The starting design is an antibody Fv, a pair of heavy and light variable domains, and the model cannot say with confidence where it sits on its target, the XamI restriction endonuclease from Actinomycetes. Every structure and binding effect here is a prediction model's presumably reasonable guess, not a measurement.

The target, possibly a single domain of the enzyme: MLGSRKADIVVGLWDDRVLAIECKVSNSKVNSVKRIKNDAAVKARSWIQEFGTQLIVPAAVISGVFHPPNLLSAQADGLTIWWAHDLDQMVDWIRRTGG

The starting design: VH: EVQLVQSGAEVKKPGSSVKVSCKASGYTSTYALINWVRQAPGQGLEWMGEIRTFNGRTFYAQKFQGRVTITADKSTSTAYMELSSLRSEDTAVYYCARRDLTPPDPSPKYYWGQGTTVTVSS VL: DIQMTQSPSSLSASVGDRVTITCRISENIGDGLAWYQQKPGKAPKLLIYAADFLQDGVPSRFSGSGSGTDFTLTISSLQPEDFATYYCQHKYKHIRTFGQGTKLEIK

Numbering runs sequentially along each chain, without an antibody scheme, and binder residues are marked heavy or light. Each round applies substitutions chosen by a script to the best design so far, the incumbent.

What happens when heavy Leu101 goes to Ile and heavy Pro104 to Tyr, both in CDR-H3? The pair is predicted to improve binding and becomes the incumbent. A definite pose emerges, with heavy Ile101 resting against target Asp15 and Arg17, while heavy Tyr104 only grazes the surface around target Arg17, Thr53 and Trp93. Replacing proline may let the loop take a better shape, but neither substitution can be credited alone.

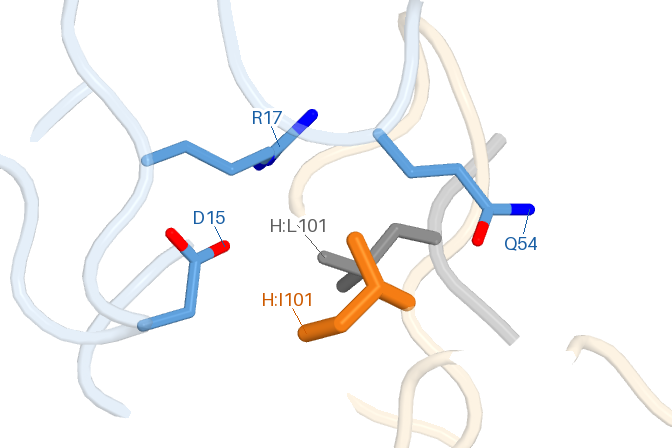
Heavy Leu101 to Ile, with the old side chain gray, the new one orange, and target Asp15, Arg17 and Gln54 blue. Dashes in these pictures mark polar contacts in a single prediction; the description keeps to bonds found in a majority of the models.

How about heavy Leu33 to Asp in CDR-H1, together with light Lys91 to Ser in CDR-L3? The modelled interaction gets much weaker, and the incumbent stays. Heavy Leu33 lay against target Asp15, and light Lys91 hydrogen-bonded to the backbone of target Gly98; the variant has no reliable placement. An acid beside another acid may be repelled, and serine may be too short to reach that backbone.

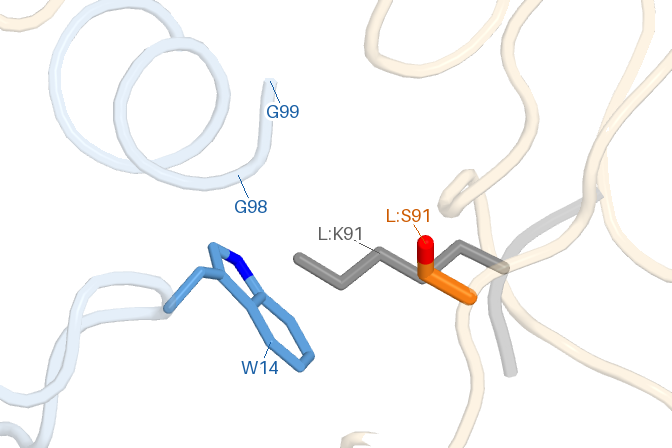
Light Lys91 to Ser, beside target Trp14, Gly98 and Gly99.

What does heavy Phe54 to Asn do in CDR-H2? This variant is expected to be a stronger binder and is carried forward. The ring leaned on target Leu55. Asparagine keeps that contact and adds target Gln54, hydrogen-bonding to its backbone, which suggests that this loop suits a small polar partner. Elsewhere, heavy Arg99 gains a bond to the backbone of target Arg96, while heavy Leu33 leaves target Asp15.

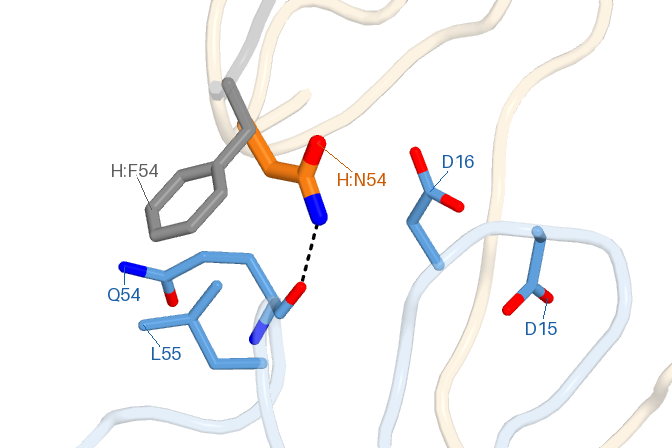
Heavy Phe54 to Asn, with target Asp15, Asp16, Gln54 and Leu55.

What comes of light Tyr49 to Trp, in the framework? It is predicted to impair binding severely and is dropped. Tyrosine nestled against target Arg96 and Gly99, at the end of the last helix. With tryptophan the model no longer settles on a pose, perhaps because the larger double ring fits that space poorly.

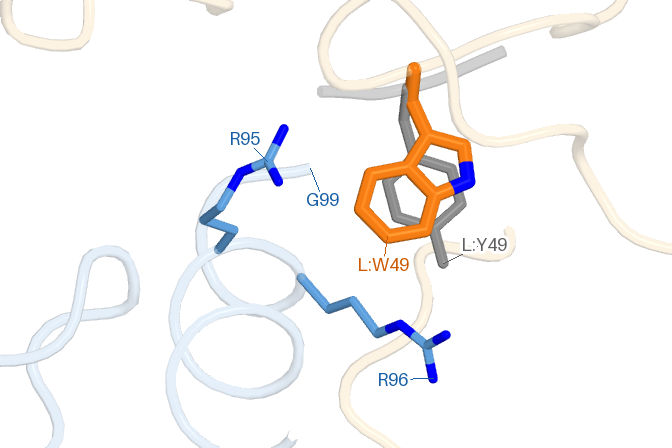
Light Tyr49 to Trp, near target Arg95, Arg96 and Gly99.

Does heavy Pro103 to Lys, in CDR-H3, make a difference? Predicted binding is about the same, so the incumbent keeps its proline. Contact with target Thr53 gives way to contact with target Gly78. That looks like an even trade, with no salt bridge to reward the added charge.

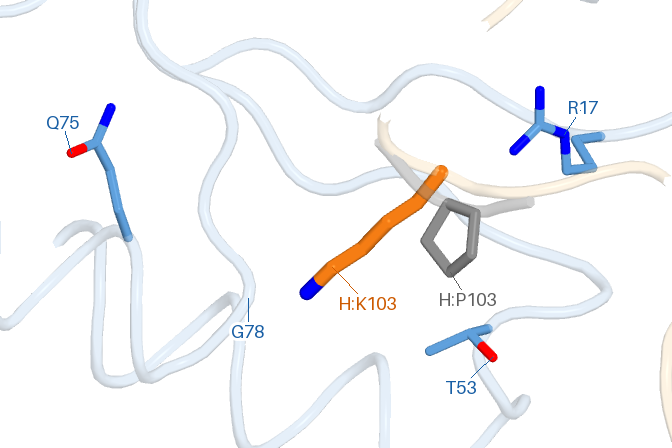
Heavy Pro103 to Lys, among target Arg17, Thr53, Gln75 and Gly78.

And heavy Tyr31 to Asp, in CDR-H1? By the model, this design is far less likely to bind, and it is set aside. Tyrosine hydrogen-bonded to the backbone of target Asp15 and lay across target Asp15, Arg17 and Gln54. The variant cannot be placed with confidence. Aspartate lacks the broad ring and would bring negative charge near target Asp15, either of which could be responsible.

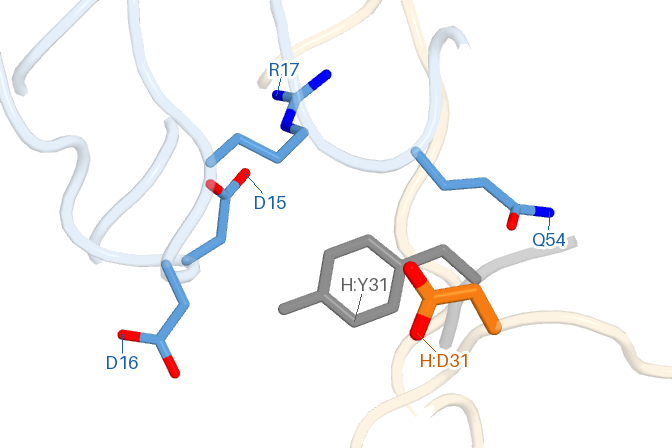
Heavy Tyr31 to Asp, facing target Asp15, Asp16, Arg17 and Gln54.

How does heavy Arg99 to Leu fare in CDR-H3? The modelled interaction weakens sharply, so arginine remains. It touched target Thr97 and hydrogen-bonded to the backbone of target Arg96, Thr97 and Gly99, whereas leucine yields no dependable pose. The end of a helix exposes carbonyl oxygens, which suit a positive hydrogen-bond donor and probably gain little from a hydrocarbon.

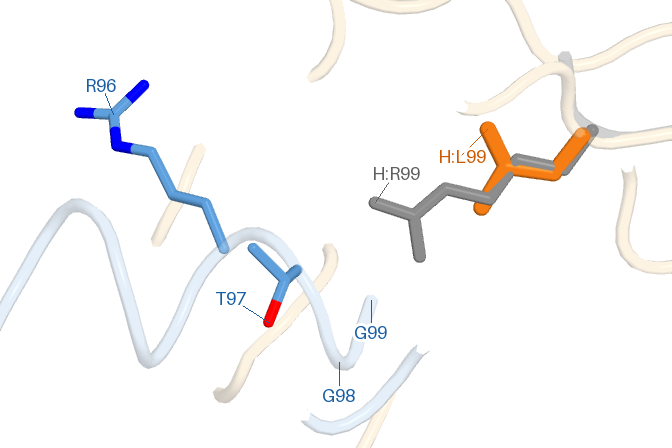
Heavy Arg99 to Leu, with the variant laid onto the earlier design's pose beside target Arg96 through Gly99.

What follows from light Arg96 to Ile, in CDR-L3? A much weaker binder is expected, and the incumbent holds. The arginine bonded to the backbone of target Gly99, while isoleucine finds no lasting contact. Heavy Tyr31 also loses target Arg17. New contacts from heavy Arg99 and Tyr110 to target Gly99, and from heavy Pro103 to target Arg17, apparently cannot replace the missing donor.

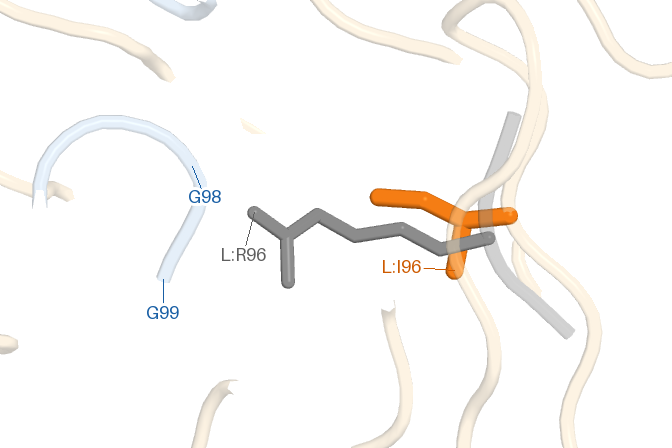
Light Arg96 to Ile, next to target Gly98 and Gly99.

What if heavy Asn54 goes to Met and light Tyr49 to Ile? Together they are predicted to impair binding, and neither is kept. Heavy Met54 touches target Asp16 and Leu55 but lacks asparagine's bond to target Gln54. Light Ile49 still meets target Arg96 and Gly99. Among other shifts, heavy Tyr31 and Arg99 each lose a backbone bond, though the latter gains a salt bridge to target Asp15. Lost hydrogen bonding is a plausible cause, but the round does not separate the substitutions.

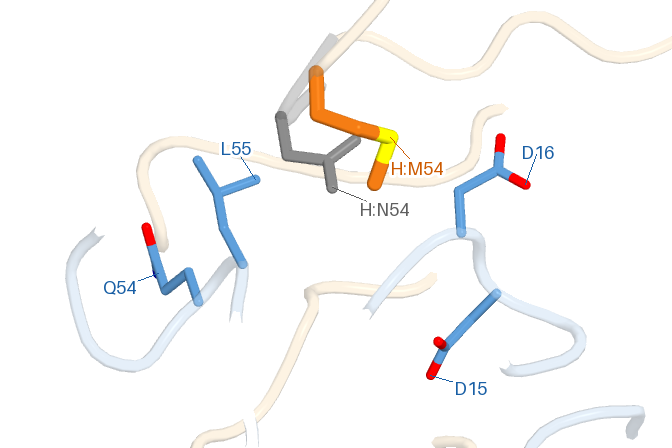
Heavy Asn54 to Met, with target Asp15, Asp16, Gln54 and Leu55.

Where does heavy Pro106 to Glu, in CDR-H3, lead? It makes binding much less likely, by the model, and is discarded. Proline sat against target Trp93, Arg96 and Thr97 on the helix. Glutamate makes only a hydrogen bond from its own backbone to target Arg96, with no salt bridge. The patch seems to prefer a compact nonpolar ring, which may also stiffen the loop.

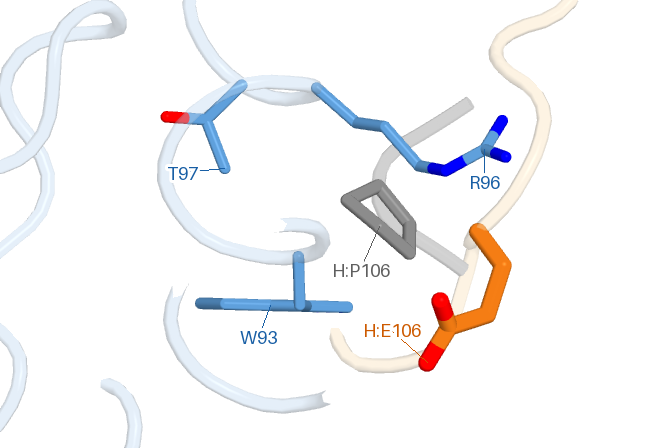
Heavy Pro106 to Glu, beside target Trp93, Arg96 and Thr97.

What about light Asp31 to Gly in CDR-L1, paired with light Arg96 to Phe? Predicted binding falls steeply, leaving the incumbent in place. Light Asp31 formed a salt bridge with target Arg95, and light Arg96 bonded to the backbone of target Gly99. Neither replacement offers that chemistry, which may be why the pose becomes uncertain, though their separate shares are unknown.

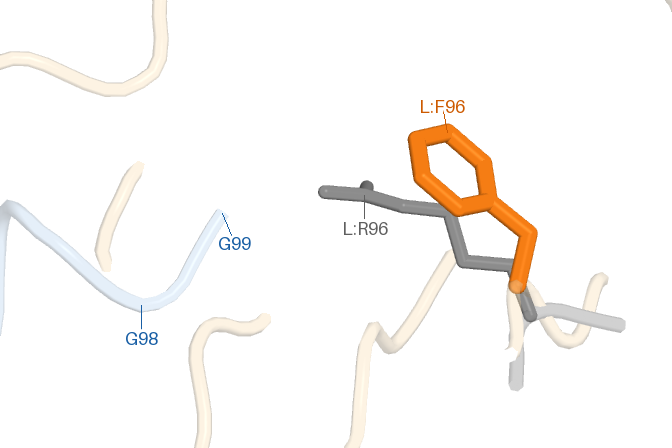
Light Arg96 to Phe, near target Gly98 and Gly99.

How do heavy Arg99 to Lys and heavy Pro106 to Asp work out together? The modelled interaction gets far weaker, and both are rejected. Lysine retains the bonds to the backbone of target Thr97 and Gly99 but loses the one to target Arg96. Aspartate makes no consistent contact where proline covered the helix. That echoes the glutamate result, so the loss cannot be pinned on lysine.

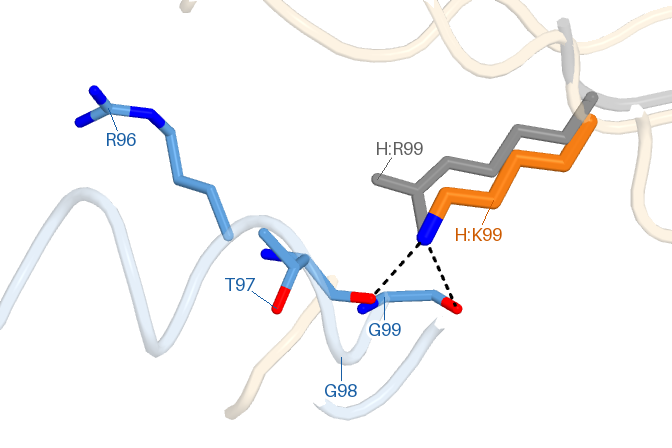
Heavy Arg99 to Lys, alongside target Arg96 through Gly99.

What does heavy Arg99 to Ser do on its own? It is expected to give a far weaker binder and goes no further. Where arginine held the backbone at the helix end, there is now no convincing pose. Serine can donate a hydrogen bond, so polarity alone seems insufficient; reach and positive charge probably matter too.

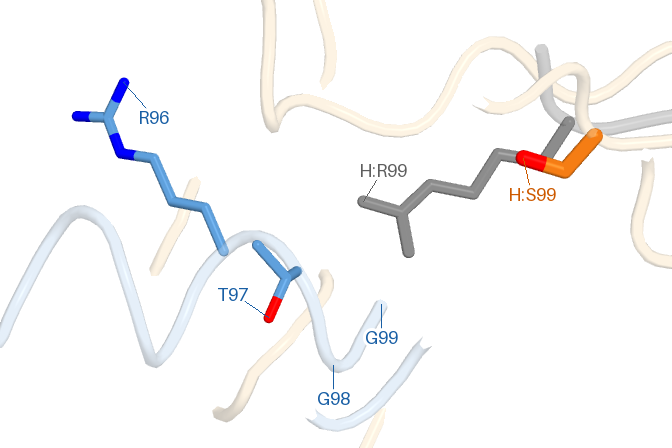
Heavy Arg99 to Ser, with target Arg96 through Gly99.

And light Lys91 to Arg? This substitution is predicted to improve binding and joins the incumbent. Arginine preserves the bond to the backbone of target Gly98 and also presses against target Trp14 and Gly98, plausibly because its flat guanidinium group offers more surface than lysine's amine. Nearby, light His94 reaches target Trp14, light Arg96 adds a bond to the backbone of target Gly98, and light Asp31 settles against target Arg95.

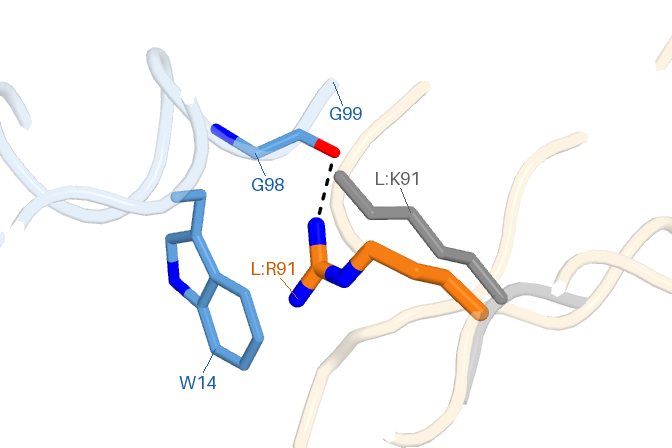
Light Lys91 to Arg, beside target Trp14, Gly98 and Gly99.

What happens with heavy Asn55 to Thr in CDR-H2, plus heavy Ile101 to Leu? The modelled interaction gets stronger, and both are adopted. Threonine keeps asparagine's hydrogen bond to target Asp16 and adds close packing there, perhaps through its methyl group. The restored heavy Leu101 touches target Asp15 but no longer target Arg17. Heavy Tyr31 moves its hydrogen bond from target Asp15 to Gln54, heavy Asn54 gains one to the backbone of target Asp15 while leaving target Leu55, and heavy Leu33 regains target Asp15. Either substitution could drive this rearrangement.

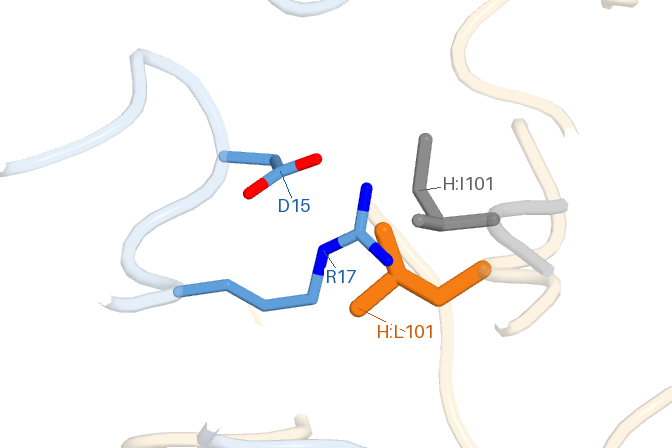
Heavy Ile101 to Leu, next to target Asp15 and Arg17.

How does light Tyr49 to Asn turn out? The model makes it much less likely to bind, so tyrosine stays. Tyrosine hydrogen-bonded to target Arg96 and lay against both it and target Gly99. Asparagine bonds to their backbones but loses the packing, and among wider shifts heavy Arg99 loses its bond to target Gly99. Taken with tryptophan and isoleucine, this suggests that tyrosine's particular size and shape matter.

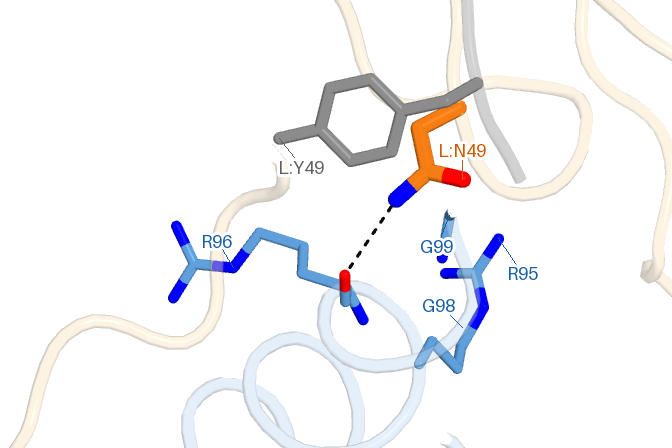
Light Tyr49 to Asn, among target Arg95, Arg96, Gly98 and Gly99.

What is the effect of light Phe53 to Gln, in CDR-L2? It is expected to make a weaker binder and is not retained. The ring covered target Asp92, Arg95 and Arg96, whereas glutamine only brushes the first two. Light Tyr49 and Ala50 also lose hydrogen bonds to the helix. Even a charged surface can apparently favor an aromatic partner, since arginine offers a flat face and a long carbon stem.

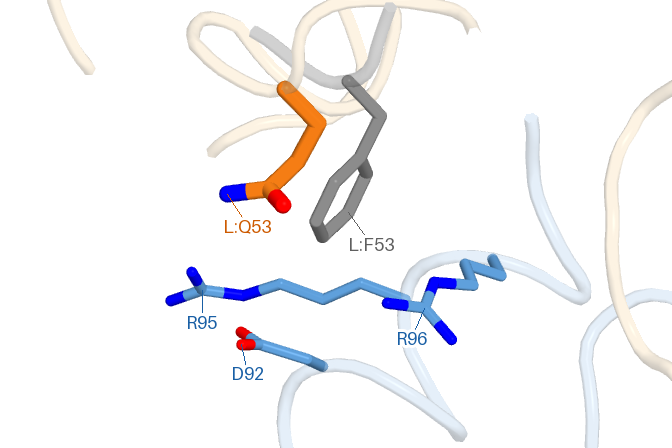
Light Phe53 to Gln, facing target Asp92, Arg95 and Arg96.

The best design overall carries heavy Phe54 to Asn, heavy Asn55 to Thr, heavy Pro104 to Tyr and light Lys91 to Arg. It is predicted to bind far better than the start, with moderate confidence in its interface.

Its sequence: VH: EVQLVQSGAEVKKPGSSVKVSCKASGYTSTYALINWVRQAPGQGLEWMGEIRTNTGRTFYAQKFQGRVTITADKSTSTAYMELSSLRSEDTAVYYCARRDLTPYDPSPKYYWGQGTTVTVSS VL: DIQMTQSPSSLSASVGDRVTITCRISENIGDGLAWYQQKPGKAPKLLIYAADFLQDGVPSRFSGSGSGTDFTLTISSLQPEDFATYYCQHRYKHIRTFGQGTKLEIK

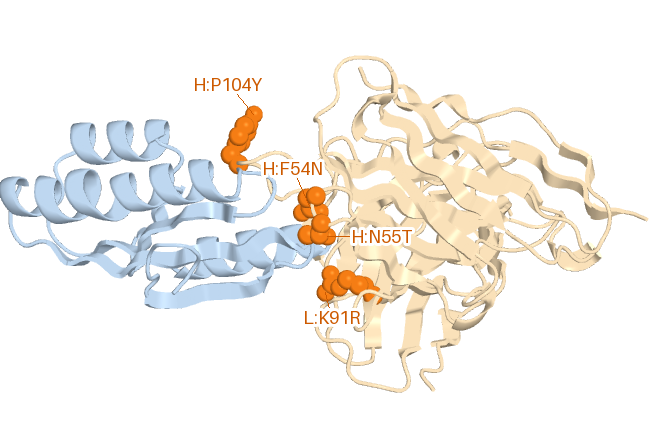
The whole final complex, with the target pale blue, the binder pale orange and side chains that differ from the start as orange spheres.

The predictions favor a binder that holds two neighboring patches. At the end of the target's last helix, they favor long, positive hydrogen-bond donors aimed at the backbone: arginine at heavy 99, light 91 and light 96. Along that helix they favor the rings of heavy Pro106, light Tyr49 and light Phe53, while light Asp31 and Asp52 pair with target Arg95.

Around target Asp15, Asp16 and Gln54, they favor tyrosine at heavy 31 and small polar side chains at heavy 54 and, less certainly, heavy 55. Heavy Arg52 and Arg57 form salt bridges with target Asp16, though neither was varied. By the model, the things to avoid are acids near target Asp15 or at heavy 106, short or hydrophobic replacements for the backbone-binding arginines, and trading the helix-facing rings for bulkier or flexible polar side chains.